# A helical minibinder against a Pseudomonadaceae ATP-binding protein

A phenylalanine on a loop is the only aromatic hydrocarbon side chain at this site on an ATP-binding protein from Pseudomonadaceae. The rest of the site combines loops with helices bearing both aliphatic and polar groups. The binder has 75 residues and three helices. All structures and binding effects described here are computed rather than measured, and the predictions may be mistaken.

Target sequence, possibly a single domain of the protein: LVRARCELPLTDRLTPGALFQALQNAAATHVQGVAVRWQCDSIDGELLCNRDTLVGALLNLIENAVQASAGRTLLKIHAYSRGNQLRICFSDNGSGIDKAALARIGEPFFTTKTTGTGLGLAVVTAVSRAHQGRVDYLSRVGRGTCAIVSLPLIPASSSTGNH

Starting binder: MSDKEEFKELSKKLAKRFKEKLKKIKDEKIIDKILIIANKFRNVYRNSKGNPKKGKKKAKRLIKEFDELIKEIEE

Predicted complex (target, then binder):
């Protein structure tokens, strides 16, 4: 039984807007020359997370979408709430993923790319799970792909400033 | 060897070790922990291109974290 020297501490408390801004900042060099639409709805609640780890995992989705579109990408990144969950949808108009590949994305080392390690989407799955969330994918060949990350929201703490 | 070259070689060795262990391990919780360490390393790589000396230091800490996880599994 492994007792978690490698536990991922979820010590950051962020609004969805703050997370979204952090992702935009981190993605800036990865989306140059790509048409990206960022939309963050007004969302009540906060995330308990590991900020850097979560942002890094979400960047893997952006990088995949950019690569899938061969330079003609329209990427829409939309944060909204559904019930007590934050959902972030990463929609591209790229080549899409066939059904057989879709059943396997997120497996370690599965990739349709000649130069990838095949770990990026497995990381998204693992990090989402560590945040008590999940990732789901919808895709059609020739139409593009939507990745939906769902993460729990907790009630916003009062800004007591307790240190 | 420059700090950039040393960091690149360290990165290759660590990626190979991740791949080797992920092929052998079936426990999903342990796989997730390895993948989380891999994510931390990728973040170090992304964020250290302007300061490879600092990146190398952070990478060595992540290698220790990985080694400790593997020791616990093998005990």
């Amino acid at each position: 039984l492994v007792r978690a020297r490698c536990e991922l501490p979820l010590t950051d408390r962020l609004t969805p807007g703050a997370l979204f801004q952090a992702l935009q900042n981190a993605a800036a060099t990865h989306v140059q020359g790509v048409a990206v639409r960022w939309q963050c709805d007004s969302i009540d609640g906060e995330l308990l997370c590991n900020r850097d780890t979560l942002v890094g995992a979400l960047l893997n989705l952006i990088e995949n979408a950019v690569q899938a579109s061969a330079g003609r990408t329209l990427l829409k990144i939309h944060a909204y709430s559904r019930g007590n969950q934050l959902r972030i949808c990463f929609s591209d108009n790229g080549s899409g993923i066939d059904k057989a590949a879709l059943a396997r994305i997120g497996e370690p080392f599965f990739t349709t790319k000649t130069t990838g390690t095949g770990l990026g989407l497995a990381v998204v799955t693992a990090v989402s799970r560590a945040h008590q969330g999940r990732v789901d994918y919808l895709s059609r060949v020739g139409r593009g792909t939507c990745a939906i990350v769902s993460l729990p929201l907790i009630p916003a703490s009062s800004s007591t400033g307790n240190h | 060897m420059s700090d950039k070259e040393e960091f690149k070689e360290l990165s290759k060795k660590l990626a190979k070790r991740f791949k080797e262990k992920l092929k052998k391990i079936k426990d999903e919780k342990i796989i997730d922990k390895i993948l989380i360490i891999a994510n931390k390393f990728r973040n170090v790589y992304r964020n250290s291109k302007g300061n490879p000396k600092k990146g190398k230091k952070k990478a060595k800490r992540l290698i220790k974290e990985f080694d400790e996880l593997i020791k616990e599994i093998e005990e």

In the starting model, helix 1 of the binder meets that phenylalanine, target F109. Helix 2 runs across the target's helices, from R129 past A126, V123 and A122 to N60 and E63. Helix 3 lies against the target's N-terminal segment. Each design mutates the reference, meaning the best binder so far, and is compared with it. The starting binder is the first reference.

## I36M, N43S and R46M

With I36M, N43S and R46M in place, the binder is predicted to fall far short of the reference. All three sit on helix 2. In the reference, I36 rests on target L8, N43 hydrogen-bonds to the backbone of target D52, and R46 engages target G56, L59, N60 and E63. Methionine cannot reproduce arginine's hydrogen bonds or salt bridge, a plausible cost, but the mutant cannot be placed reliably and no mutation is isolated.

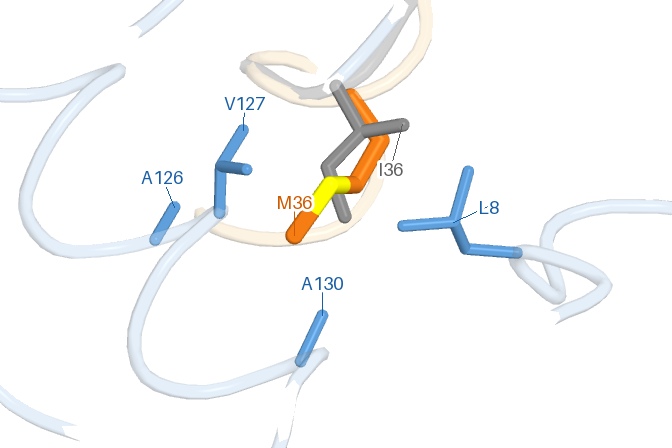
The I36M site near target L8, A126, V127 and A130, with the old side chain gray, the new one orange and target residues blue. These views use one predicted model apiece and draw its polar contacts as dashes; the description keeps to bonds found in a majority of the models.

## L69S and I73V

Computed for L69S and I73V: much weaker binding. On helix 3, L69 covers target V2 and C6, whereas serine only grazes C6. Shortening I73 removes a faint contact with V2, and binder I30 loses V2 as well. The pair probably leaves too little nonpolar surface against the target's N-terminal segment.

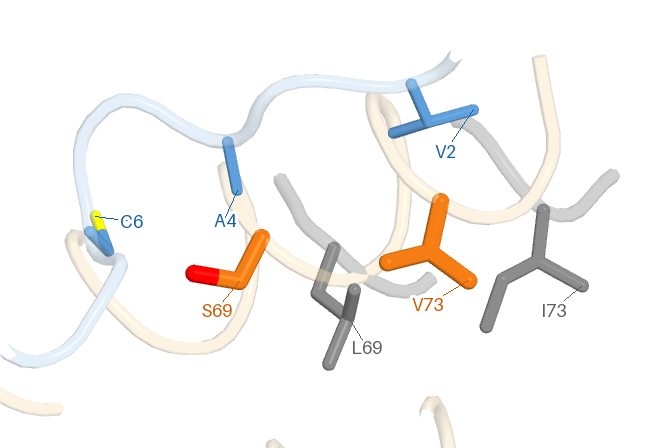
L69S and I73V beside target V2, A4 and C6.

## R42Y

Following R42Y, the target is expected to be bound less well than by the reference. This helix 2 arginine forms a salt bridge with target E63; tyrosine gives it up and leans on target N60. Binder R46 gains target H30, while I30 loses target V2. The lost charge pair, a poor fit for the rigid ring, or both may be responsible.

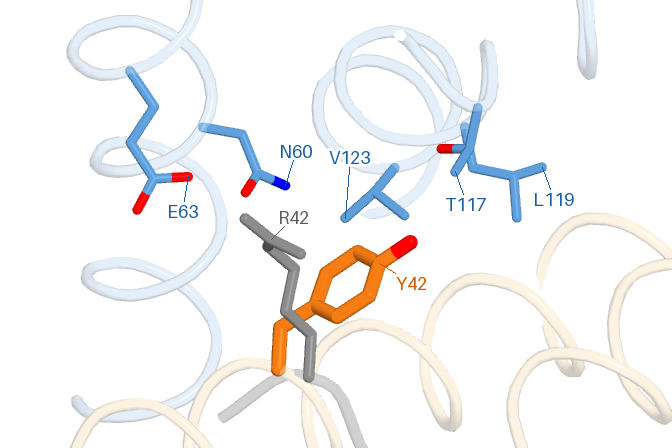
R42Y among target N60, E63, T117, L119 and V123.

## K33Y

With K33Y in place, the binder is predicted to match the reference. On helix 2, the lysine touches target C6, and tyrosine extends that contact to E7. Binder D27 and K29 also form salt bridges with target R3 and E7, respectively. The added contacts bring no evident benefit, and the starting binder remains the reference.

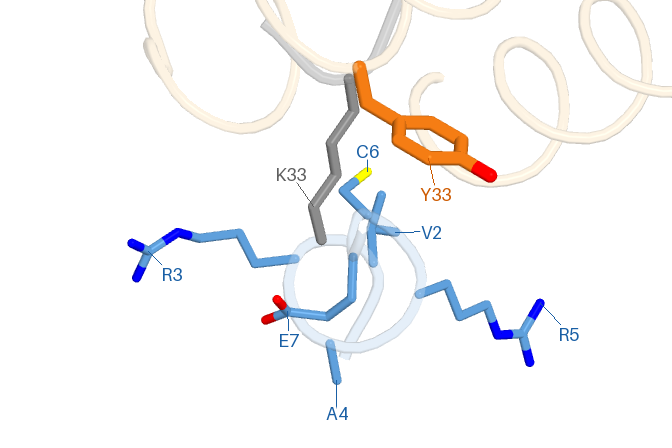
K33Y against the target segment from V2 to E7.

## K33A, R42I and E68K

Computed for K33A, R42I and E68K: essentially unaltered binding. Alanine still reaches target C6. I42 only skims target N60 and V123, and K68 on helix 3 abandons the glutamate's salt bridge with target R5. Binder N43 loses its hydrogen bond, while R46 gains target H30. Unless these effects offset one another, the salt bridges from positions 42 and 68 are dispensable, which points toward the ring as the difficulty in R42Y.

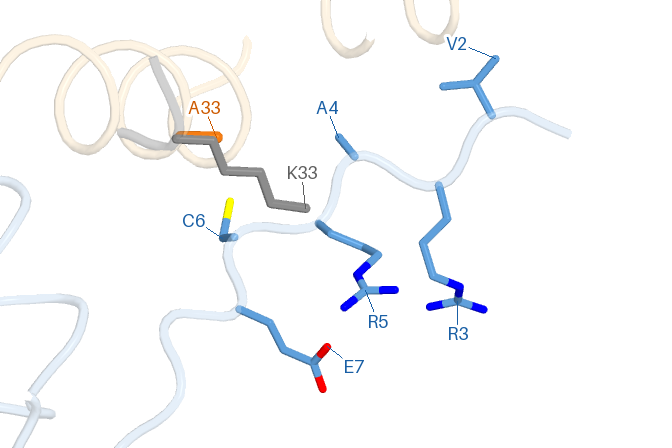
K33A alongside target residues V2 through E7.

## E28V, D32E and K33N

Following E28V, D32E and K33N, the target is expected to be bound far less well. At the start of helix 2, E28 and D32 both pair with target R129. E32 preserves its salt bridge and its contact with target A126, but V28 hardly reaches R129, and N33 hardly reaches target C6. Since position 33 accepts both tyrosine and alanine, the lost carboxylate at 28 is the leading suspect, though it is not tested alone.

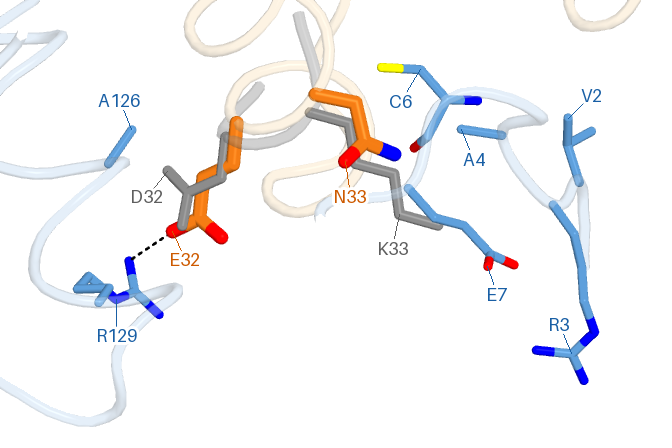
K33N and D32E near target C6, E7, A126 and R129.

## L35E and I37L

With L35E and I37L in place, the binder is predicted to underperform the reference by a wide margin. L35, on helix 2, normally sits against target A122, V123 and A126, while I37 just brushes target C6. The mutant has no dependable binding geometry. Burying a carboxylate on a nonpolar patch means stripping away its water without compensation, so L35E is the likelier cause.

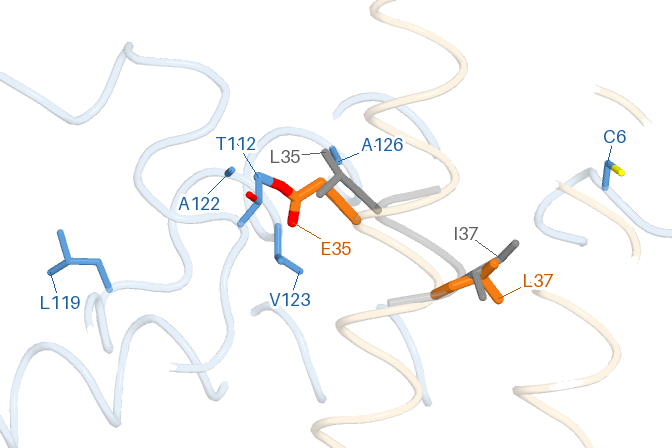
L35E and I37L with target C6, L119, A122, V123 and A126.

## L35A

Computed for L35A: much weaker binding. Alanine retains target V123 but no longer reaches A122 or A126, and binder I30 parts from target V2. This single mutation introduces no charge, so being nonpolar is apparently not enough. The small target alanines seem to leave a space that a leucine-sized group must fill.

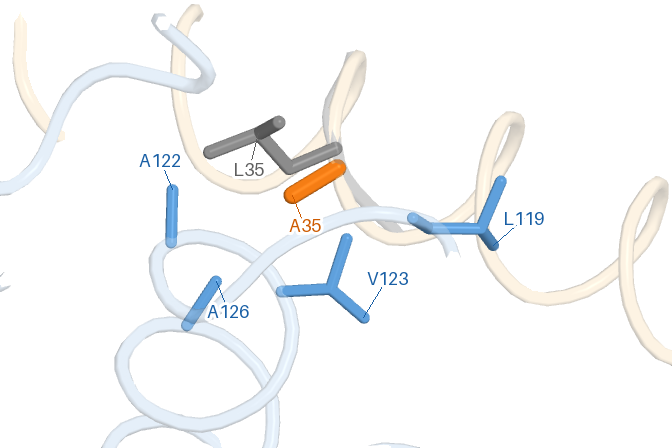
L35A facing target L119, A122, V123 and A126.

## L69R

Following L69R, the target is expected to be bound much more weakly. Arginine keeps only a marginal contact with target C6, and both it and binder I30 lose target V2. A new salt bridge from binder K33 to target E7 does not compensate. Together with the serine variant, this suggests that position 69 needs a hydrophobic group, whether for the interface or for the binder's own fold.

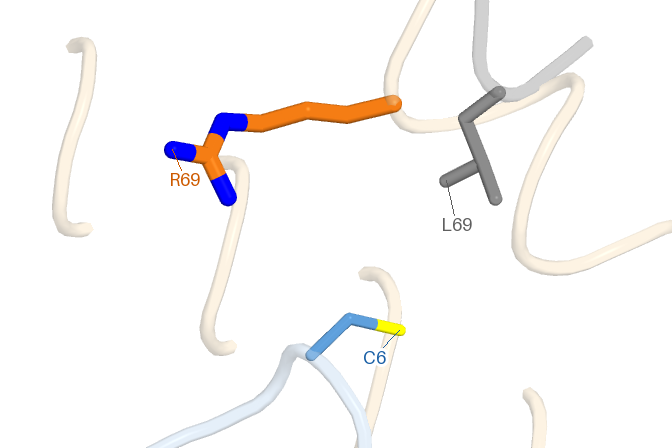
L69R near target C6, with the old binder laid onto the new pose.

## K19R and K33A

With K19R and K33A in place, the binder is predicted to perform about as well as the reference. On helix 1, arginine lies against target F109 as lysine does, consistent with their similar aliphatic stems and positive tips. A33 again maintains contact with target C6. Neither mutation is carried forward.

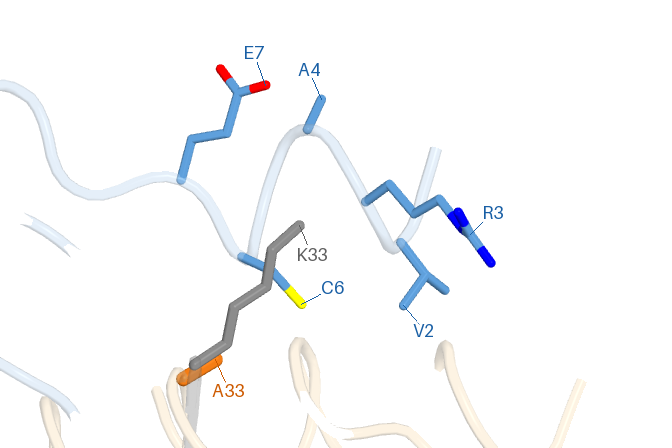
K33A beside target V2, R3, A4, C6 and E7.

## I30D, R42D and Y45M

Computed for I30D, R42D and Y45M: tighter binding. On helix 2, D42 exchanges the arginine's salt bridge with target E63 for hydrogen bonds to the backbone and side chain of target T117. A short carboxylate is well suited to accepting such bonds from a loop. D30 gives up target V2, and neither tyrosine nor methionine at 45 holds a lasting contact here. The T117 bonds are an attractive explanation, but the credit is shared, and all three mutations enter the new reference.

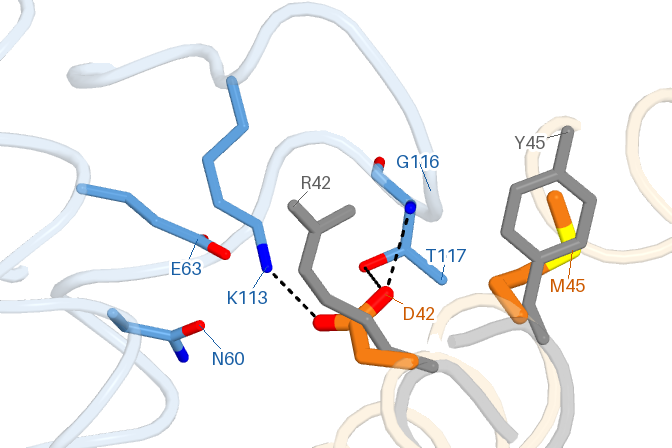
R42D and Y45M near target N60, E63, K113, G116 and T117.

## I31Q and I36L

Following I31Q and I36L, the target is expected to be bound better than by the reference. On helix 2, L36 keeps the isoleucine's contact with target L8 and adds V127. Q31 brushes target P108, where isoleucine has no persistent partner. Binder D32 loses some close contact with target R129 but retains its salt bridge. Branching farther from the backbone may let leucine fit the nonpolar surface better, although the mutations are not separated. Both are kept.

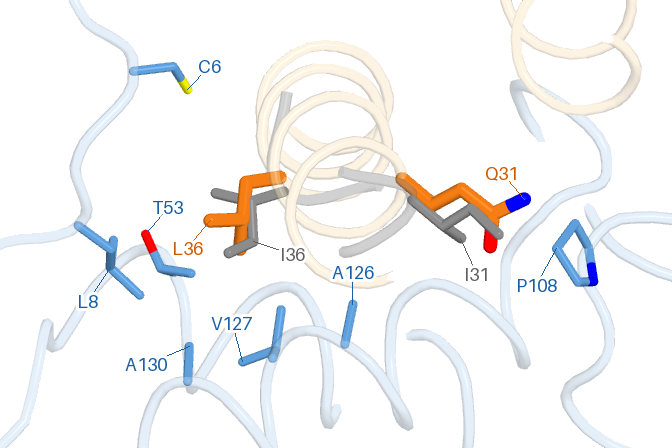
I36L and I31Q with target L8, P108, A126, V127 and A130.

## F41L

With F41L in place, the binder is predicted to outbind the reference. Both side chains touch target T117 from helix 2, and neighboring binder D42 now nestles against that threonine as well. The smaller leucine may allow the target loop to settle closer while preserving nonpolar contact. This design becomes the reference.

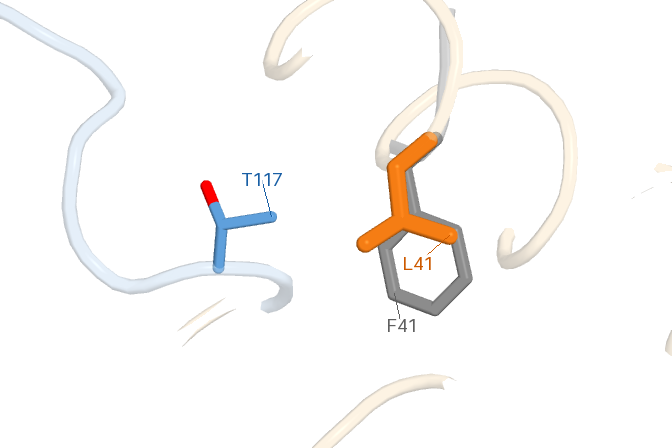
F41L next to target T117.

## L22K and E72D

Computed for L22K and E72D: much weaker binding. In the reference, L22 on helix 1 contacts target P108, F109 and L119. Lysine keeps only P108, adding a hydrogen bond to its backbone. On helix 3, the shorter D72 loses the glutamate's salt bridge with target R3 and merely grazes R5. Binder N43 regains its bond to target D52, but this apparently cannot offset the hydrophobic and ionic losses, whose shares are unresolved.

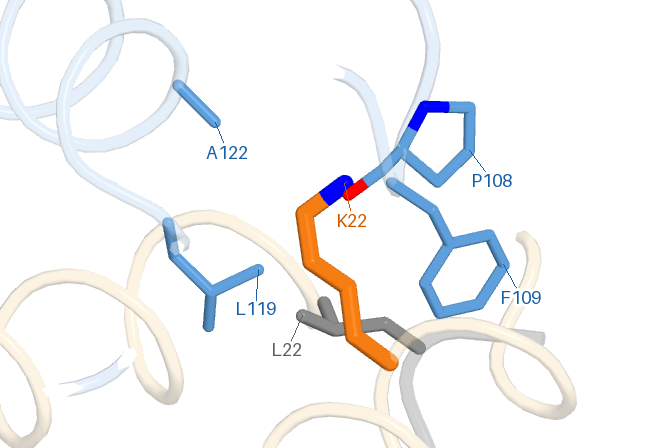
L22K among target P108, F109, L119 and A122.

## E68K

Following E68K, the target is expected to be bound about as well as before. In this reference, E68 on helix 3 no longer holds target R5, and lysine finds no stable partner either. Charge reversal seems to matter little at such a disengaged position, and the reference is unchanged.

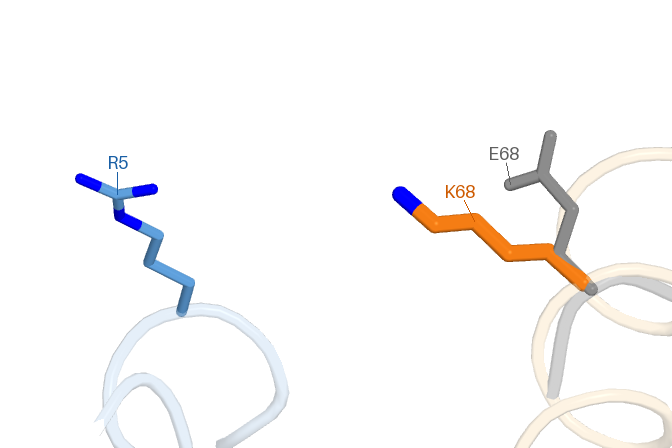
E68K in the vicinity of target R5.

## F18R, D32E and R46L

With F18R, D32E and R46L in place, the binder is predicted to lag far behind the reference, and its placement becomes uncertain. In the reference, F18 on helix 1 covers target T117 and L119, D32 pairs with target R129, and R46 bonds to target G56, N60 and E63. The mutations put charge at a nonpolar contact, lengthen an acid and remove a polar anchor. Any of them could contribute.

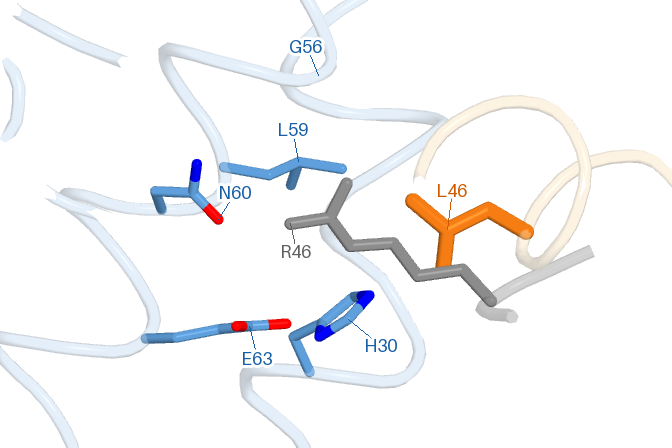
R46L facing target H30, G56, L59, N60 and E63.

## L41I, R46K and E68L

Computed for L41I, R46K and E68L: much weaker binding. K46 preserves the bonds to target N60 and E63 but loses the G56 backbone and the contacts with H30 and L59. Lysine supplies the charge without arginine's broad, flat array of hydrogen-bond donors. Meanwhile, I41 leaves target T117, and binder K19 and D42 each lose a hydrogen bond to that residue. Position 68 stays disengaged, so the damage probably arises at 41, 46 or both.

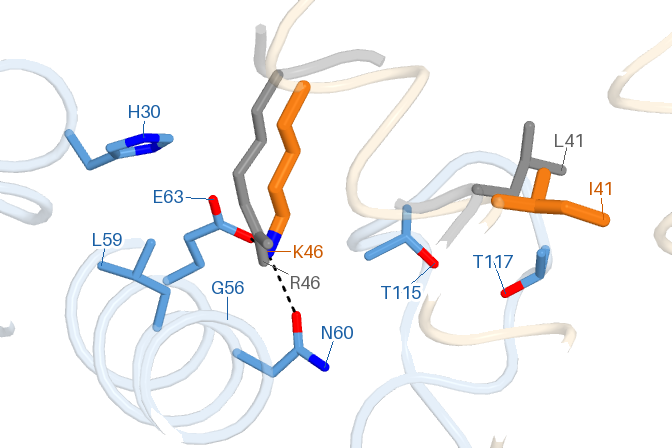
R46K and L41I with target H30, G56, L59, N60, E63 and T117.

## N43M

Following N43M, the target is expected to be bound as well as by the reference. The helix 2 asparagine here makes only glancing contact with target D52 and G56, while methionine settles against G56. Trading a loosely engaged polar group for a modest nonpolar contact appears neutral, and the mutation is not retained.

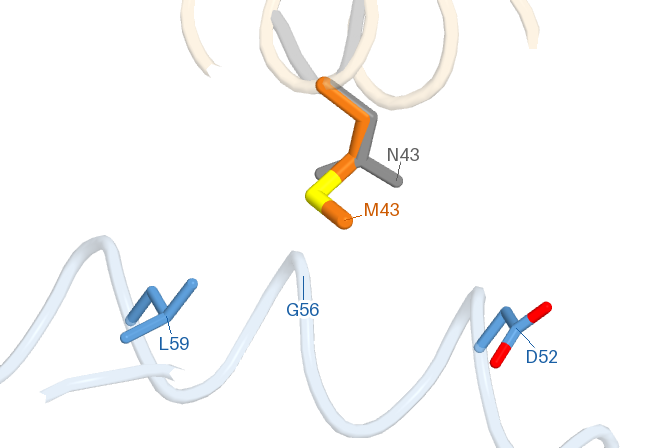
N43M near target D52, G56 and L59.

## K19R, L35A and N39A

With K19R, L35A and N39A in place, the binder is predicted to underperform the reference. R19 keeps the backbone bond to target T117 and the contact with L119, but loses G118. A35 retains only target A122 from the leucine's broad footprint, and A39 on helix 2 forfeits the hydrogen bond to the target T53 backbone. Binder Q31 and L36 gain contacts, while F18 and R46 lose some. The earlier L35A result implicates the lost bulk at 35, although the other mutations may contribute.

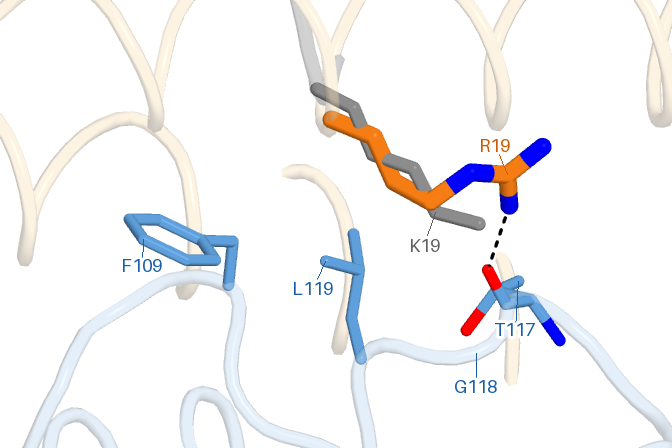
K19R beside target F109, T117, G118 and L119.

## What the target asks of a binder

The best design carries I30D, I31Q, I36L, F41L, R42D and Y45M. It is predicted to bind far better than the starting binder, with a confidently modelled interface.

Final binder: MSDKEEFKELSKKLAKRFKEKLKKIKDEKDQDKILLIANKLDNVMRNSKGNPKKGKKKAKRLIKEFDELIKEIEE

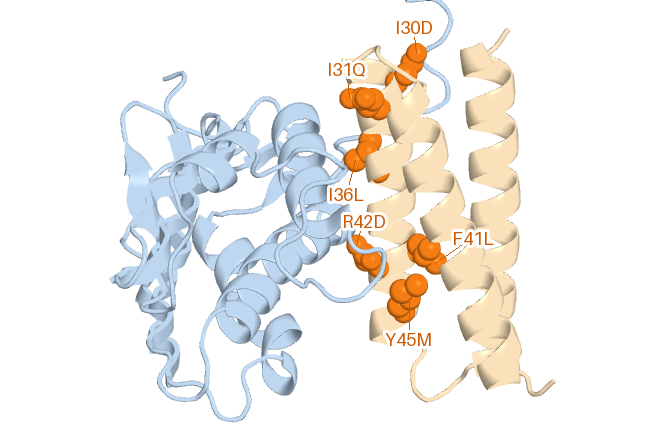
The final complex, with the target pale blue, the binder pale orange and side chains that differ from the start shown as orange spheres.

The predictions favor a hydrophobic center, with binder L35 covering target L119, A122, V123 and A126, and L36 reaching target L8 and V127. Binder F18 and L22 extend this surface toward target L119 and, for L22, F109, while L69 covers target C6. Single mutations argue most clearly against shrinking L35 or placing a charge at 69.

At the target's T117 loop, the models prefer leucine over phenylalanine at binder position 41, alongside hydrogen bonds from D42 and K19. Tyrosine at 42 is best avoided.

The favored polar anchors are binder R46, facing target G56, N60 and E63, and the acids E28 and D32, facing target R129. Binder N39 and E72 add bonds to the target T53 backbone and to R3, respectively. Support for these comes from combined mutations, but every design that replaces R46, even with lysine, is predicted to bind far more weakly. Binder positions 33, 43 and 68 tolerate the substitutions that can be judged alone, and the extra contacts made from 33 and 43 bring no predicted gain.